Designing a minibinder for a PadR family regulator

The target is a PadR family transcriptional regulator from Geoglobus acetivorans.

Target sequence: MSDALKGMLKLLILRELESGEATGYELIERIGRIVSKKPSPGSVYPLLNELHDRGFLEVSVRGNRKIYSLSTKGKRALEELKERERMLILDKIRFLMEAGILSGESVDEAVTFVMERREKRWELFRIKNWFRLQEAILKAYRKNPEKTERAVEDAIRMFEAVGDSEGGKHEEV

Starting binder: DEEEEELDRLFNEIVARAVKILRSSGDDDDEKRAAKREIVVNLILDAFDFVIDFQMRVYYREFFDDDDE

Backbone model:
């Protein structure tokens, strides 16, 4: 496994734990959807052990399972990585403004918008079967685009109904 | 380093294509122009995500390797 892939897997582990604790199995499944090739347990568990030994992760036991979470050091590391990402985004936003693609708004607002957009991508990865759904949609689209678009429209209506029937009224009141 | 230069060239090419698309519609009405701008901005944001993800992969490797050595 390349050093670049190891570094990326370590980041993905930290990011998946930012929103809450997880088992190693859950981490392997989620990471496998993000990278082009699902990593083996034999490659991920040594990284989990390394991150724990270096103080980035905490481990607790519930029943027969190890549950991983971010330590204080792990949270700080993730914030440092996000700040580096912000700096790279800033450089590219300035380029886009010089090219005339973005105009009129403050640089800070544009950077914040892009950072928030990227963070929402990570939230979607927490949905069980998210990548399986994407693969199913792509496979169906290749066979029958029109039918697939109708199915996607139906799915959108189903998701909107979830918000209306359970949580929407509380937030409106 | 050489990969970083190739990445910058790719991003600049995507932006150049986007500018060409926006300029090739000089007589479009306001609705058509706004639709083209939305498409172009989303294409740039997708390319942007790819470039940032790639650059962060290089940084992640260095970030974690420094702690190992």
């Amino acid at each position: 496994m390349s050093d670049a892939l190891k570094g990326m897997l370590k980041l993905l582990i930290l990011r998946e734990l930012e929103s809450g604790e997880a088992t190693g199995y859950e981490l392997i499944e989620r990471i496998g959807r993000i990278v082009s090739k699902k990593p083996s347990p034999g490659s991920v568990y040594p990284l989990l052990n390394e991150l724990h030994d270096r103080g980035f992760l905490e481990v607790s036991v519930r029943g027969n399972r190890k549950i991983y979470s971010l330590s204080t050091k792990g949270k700080r590391a993730l914030e440092e990585l996000k700040e580096r990402e912000r700096m790279l985004i800033l450089d590219k936003i300035r380029f886009l403004m010089e090219a005339g693609i973005l105009s009129g708004e403050s640089v800070d607002e544009a950077v914040t918008f892009v950072m928030e957009r990227r963070e929402k991508r990570w939230e979607l990865f927490r949905i069980k079967n998210w990548f399986r759904l994407q693969e199913a949609i792509l496979k169906a689209y290749r066979k029958n685009p029109e039918k697939t678009e109708r199915a996607v429209e139906d799915a959108i209506r189903m998701f909107e109904a979830v918000g209306d029937s359970e949580g929407g009224k509380h937030e409106e009141v | 380093d050489e990969e970083e230069e190739e990445l910058d060239r790719l991003f600049n090419e995507i932006v150049a294509r986007a500018v060409k698309i926006l300029r090739s519609s000089g007589d479009d009405d306001d609705e058509k122009r706004a639709a083209k701008r939305e498409i172009v901005v989303n294409l740039i944001l997708d390319a942007f995500d790819f470039v940032i993800d790639f650059q962060m992969r290089v940084y992640y490797r260095e970030f974690f390797d420094d702690d190992d050595e």

Every structure and outcome here is a computed prediction, and none comes from an experiment.

1. What does L45->A + I52->R do to the starting binder, our first parent? Both sit in the binder's second helix, where L45 touches target R117 and I52 lies against target L88, I89, K92 and R118. Result: Predicted affinity decreases sharply, and the parent stays. The variant has no reliable pose, so its contacts are unknown. Arginine probably suits this greasy, positively bordered patch poorly, and alanine gives up bulk.

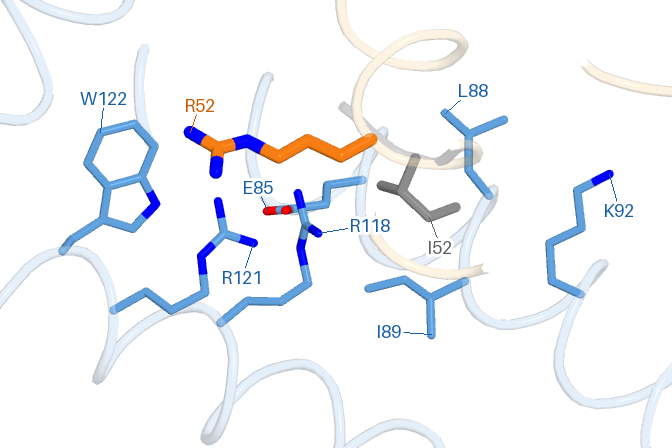
Binder I52->R, laid onto the parent's pose near target L88, I89, K92 and R118, with the old side chain gray, the new one orange and target residues blue. Throughout, dashed lines are the polar contacts of just the one model drawn; a bond that most other predictions lack is treated as absent in the text.

2. How about R57->E + Y60->T, farther along that helix? R57 touches target M8, and Y60 covers target G7, M8, L11 and L81. Result: Computed binding goes up, and this variant becomes the parent. E57 hydrogen-bonds to the backbone of target G7 and M8, while T60 keeps G7 and L81. Backbone NH groups at the start of a helix welcome a carboxylate, which may explain the gain, though either mutation could contribute.

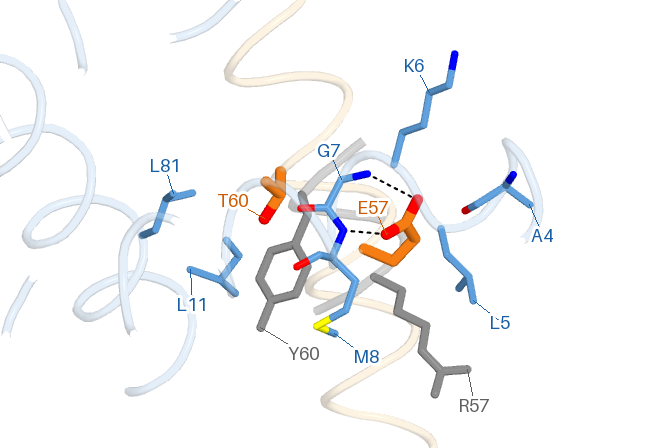
Binder R57->E + Y60->T with target A4, L5, G7, M8, L11 and L81.

3. What follows from D49->L + I52->Q? In mid-helix, D49 forms salt bridges with target R117 and R118, next to the nonpolar contacts of I52. Result: The pair is predicted to be harmful and is dropped. L49 touches target V114 and R118, and Q52 hydrogen-bonds to target K92 and the E85 backbone. These gains probably cannot repay the lost charge pairing and reduced hydrophobic cover.

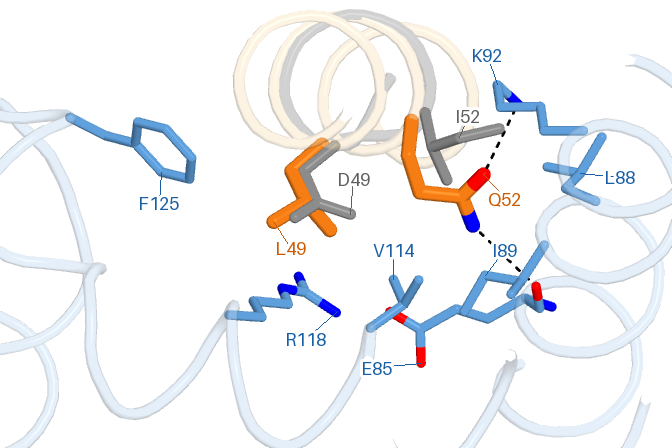
Binder D49->L + I52->Q near target E85, K92, V114 and R118, with the parent laid onto the new pose.

4. Now consider R37->M + F48->H: which way does it go? Earlier in the second helix, R37 hydrogen-bonds to the target backbone at G100 and I101, and F48 nestles among target I89, K92, I93, L96 and V114. Result: Computed binding goes down steeply, with no dependable pose, so the parent stands. Methionine cannot donate arginine's hydrogen bonds, and histidine is polar for such a pocket; either could be responsible.

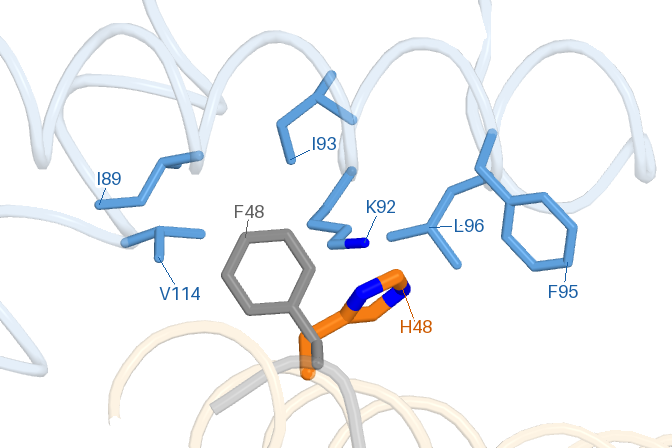
Binder F48->H with target I89, K92, I93, L96 and V114.

5. What would you expect of N42->T + M56->F? Also in the second helix, N42 only grazes target R117, while M56 lies across target L81, R84, E85 and L88. Result: Predicted affinity decreases, and neither mutation is kept. T42 makes a backbone hydrogen bond with target R117, and binder F56 reaches target L11 but leaves R84. Binder F11 and N12 lose their contacts, suggesting that the rigid ring may disturb the seating of the first helix.

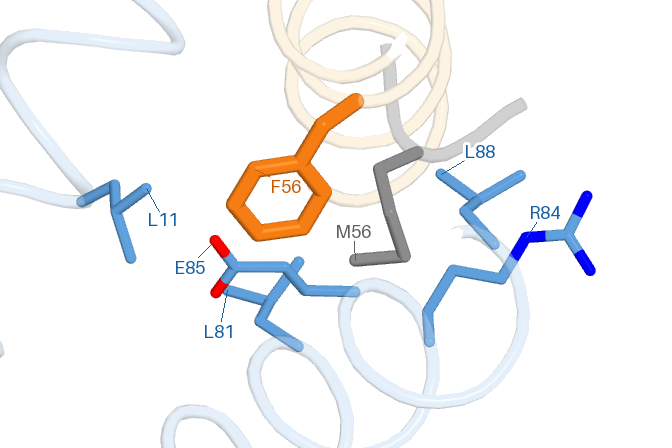
Binder M56->F with target L11, L81, R84, E85 and L88.

6. And D28->L + L45->F? D28 sits in a binder loop without lasting target contact, and L45 leans on target R117. Result: This combination is predicted to be helpful and gives the new parent. F45 settles against target L96 and L102, while L28 stays clear. Binder E4 gains a salt bridge to target R84, and binder D46 loses its bridge to R117. Better hydrophobic burial by the ring is the likely reason, although L45->F is not tested alone.

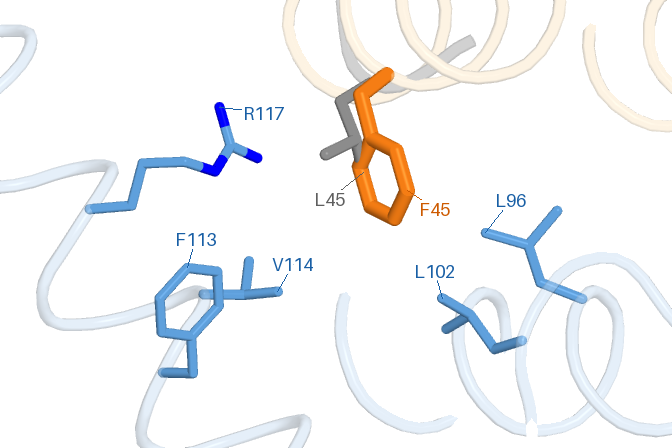
Binder L45->F with target L96, L102, F113, V114 and R117.

7. Where does N12->E + I52->V lead? N12, in the binder's first helix, rests on target F95, and I52 still meets target L88, I89, K92 and R118. Result: Predicted affinity increases, so both mutations carry forward. E12 stays on F95, V52 keeps all but L88, and binder M56 now reaches target L11. A smaller nonpolar residue may let the helix sit closer, but the contacts do not settle which mutation matters.

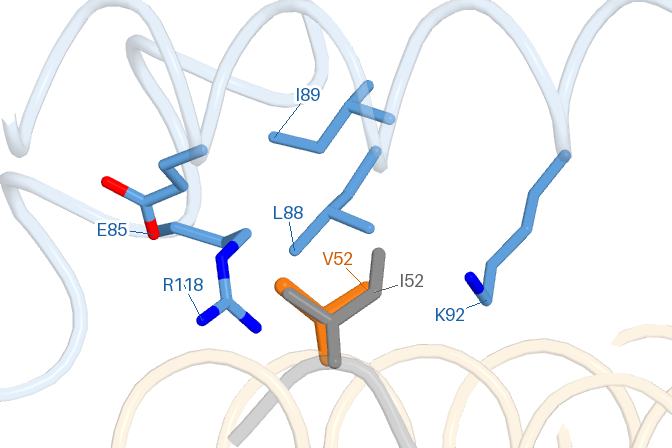
Binder I52->V with target E85, L88, I89, K92 and R118.

8. What happens with M56->R + E69->D? M56 spans target L11, L81, R84, E85 and L88, whereas E69, at the binder's tail, has no regular partner. Result: Computed binding goes down, and the parent is retained. D69 remains free. R56 forms a salt bridge with target E85 but comes near target R15 and R118, and binder E57 loses its hold on G7. Repulsion and lost packing probably outweigh the new bridge.

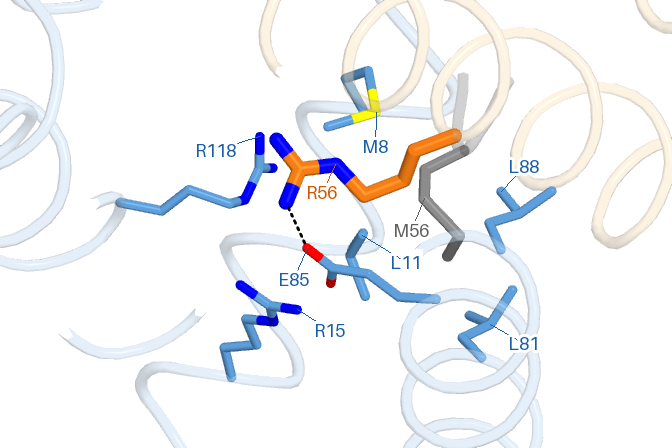
Binder M56->R with target L11, R15, L81, E85, L88 and R118.

9. How does D53->E + F64->R fare? D53 pairs with target R118 and R121. Near the second helix's end, F64 contacts target K10, L14, L51, R54 and F56. Result: The variant is predicted to be harmful and is set aside. E53 trades its salt bridges for contact with target M8, and R64 merely brushes R54. Both the longer acid and the charged replacement for the ring appear to forfeit useful interactions.

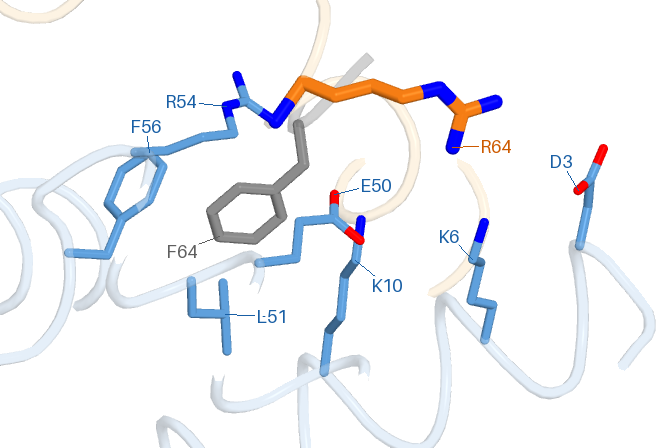
Binder F64->R with target K10, L51, R54 and F56.

10. What about F11->L + V52->I, which restores the original isoleucine? In the first helix, F11 touches target K92 and L96; V52 touches target I89, K92 and R118. Result: Predicted affinity decreases greatly, leaving the parent in place. L11 of the binder no longer reaches target L96, I52 has valine's partners, and binder F48 loses target I89. Earlier parents accommodate isoleucine, so losing the ring may matter more, though crowding could add to it.

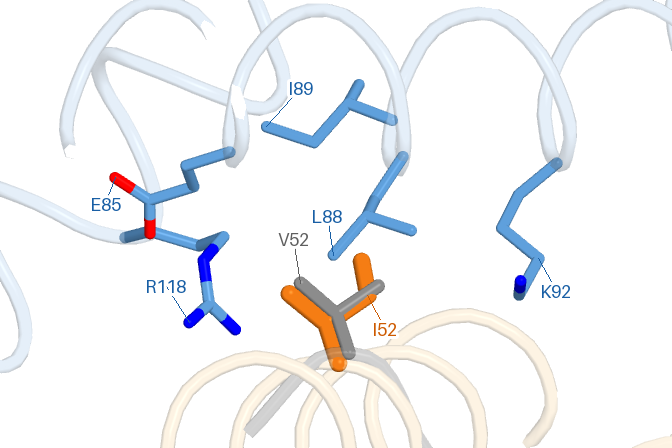
Binder V52->I with target E85, L88, I89, K92 and R118.

11. Does I44->V + D66->G change anything? I44, in the second helix, contacts target L96 and I101, while D66, at its end, has no stable contact. Result: The mutations are predicted to be harmless but offer no clear gain, so they are not adopted. V44 keeps L96 and releases I101, and G66 stays unengaged. That contact with I101 seems dispensable.

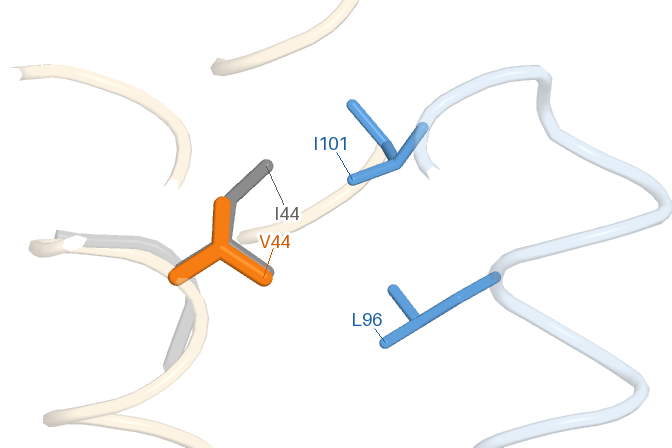
Binder I44->V with target L96 and I101.

12. What comes of Y59->Q + E69->D? Y59, late in the second helix, lies against target L81 and R84, and E69 is free. Result: Computed binding is essentially unchanged, and so is the parent. Q59 hydrogen-bonds to R84 and D69 pairs with target K73, while binder E4 loses its bridge to R84. The polar gains may roughly balance the losses.

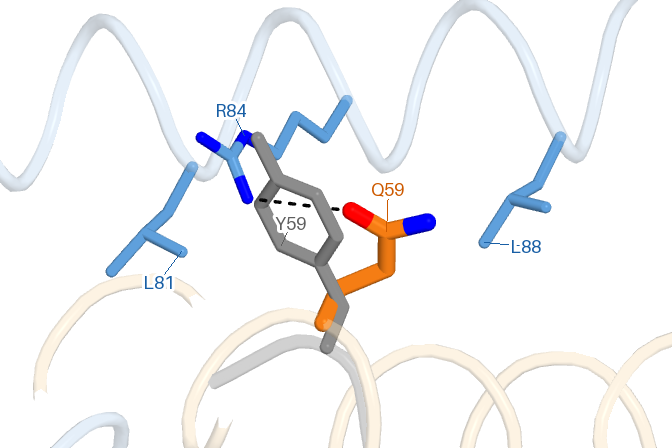
Binder Y59->Q with target L81, R84 and L88.

13. How would you judge E12->L + F63->Q? E12 rests on target F95; at the other end of the interface, F63 covers target A77, E80 and L81. Result: The pair is predicted to be very harmful and is discarded. L12 adds target I101, but Q63 keeps only a faint touch on E80. Losing the aromatic cover is a plausible cause, although binder V15 also leaves target F95 and binder R37 loses its bond to I101.

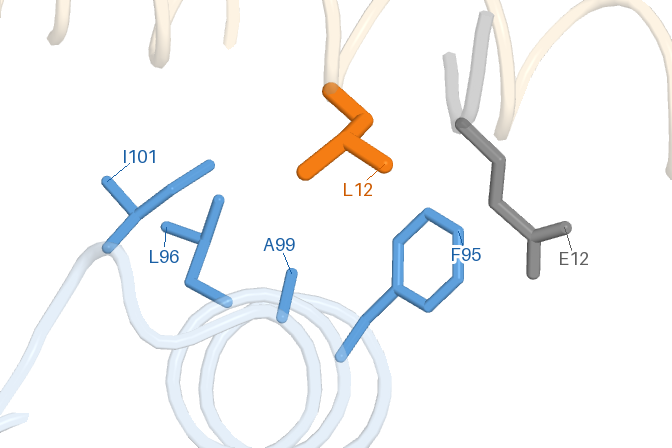
Binder E12->L with target F95, L96, A99 and I101.

14. What is the effect of V15->L + E57->V? V15, in the first helix, meets target F95 and L96, and E57 hydrogen-bonds to the target backbone at L5, G7 and M8. Result: Computed binding goes down a long way, and the parent remains. L15 adds target A99, and V57 touches target L5 and M8 without hydrogen bonds. Losing those bonds probably hurts, and the larger leucine may also displace its neighbours.

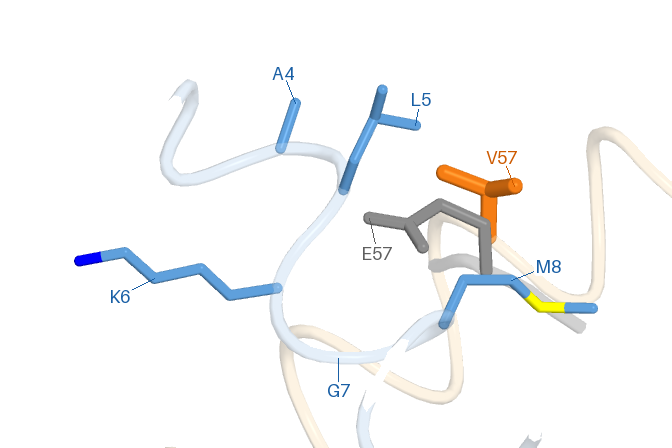
Binder E57->V with target A4, L5, K6, G7 and M8.

15. What do the aromatics of D8->Y + D49->W do? D8, in the first helix, forms a salt bridge with target K92, and D49 pairs with target R117, R118 and R121. Result: Predicted affinity decreases drastically, and the variant is not kept. The pose shifts, with Y8 against target K92 and W49 against target I89, V114, M115, R118 and R121. Added bulk apparently cannot replace charge pairing.

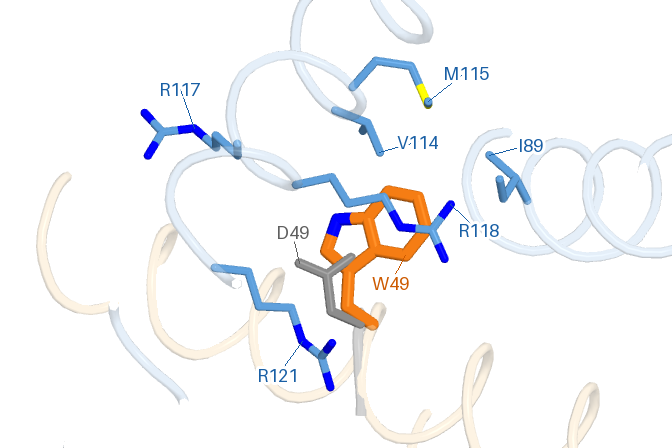
Binder D49->W near target V114, M115, R117, R118 and R121, with the parent laid onto the new pose.

The best design is variant 7, carrying N12->E + D28->L + L45->F + I52->V + R57->E + Y60->T. Its predicted affinity is far above that of the starting binder, and its interface is modelled with confidence.

Final binder: DEEEEELDRLFEEIVARAVKILRSSGDLDDEKRAAKREIVVNLIFDAFDFVVDFQMEVYTREFFDDDDE

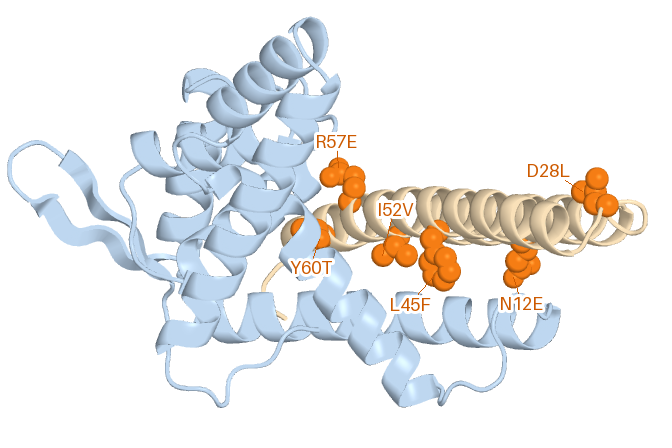
The whole final complex, with the target pale blue, the binder pale orange and side chains that differ from the start as orange spheres.

What does this target want? Since the mutations come in pairs, preferences at single positions are inferences. The predictions favor binder phenylalanines at 11, 45 and 48 around target L96, and at 63 and 64 over target L81 and L51. Between them, they favor a small nonpolar residue at 52 and a flexible methionine at 56.

They also favor acids at binder positions 8, 49 and 53, facing target K92, R117, R118 and R121, with E57 and R37 of the binder hydrogen-bonding to the target backbone. Binder positions 44, 59, 66 and 69 appear more forgiving. The predictions argue against arginine at 52, 56 or 64, against shrinking the phenylalanines or making them polar, and against exchanging the paired acids for hydrophobic bulk.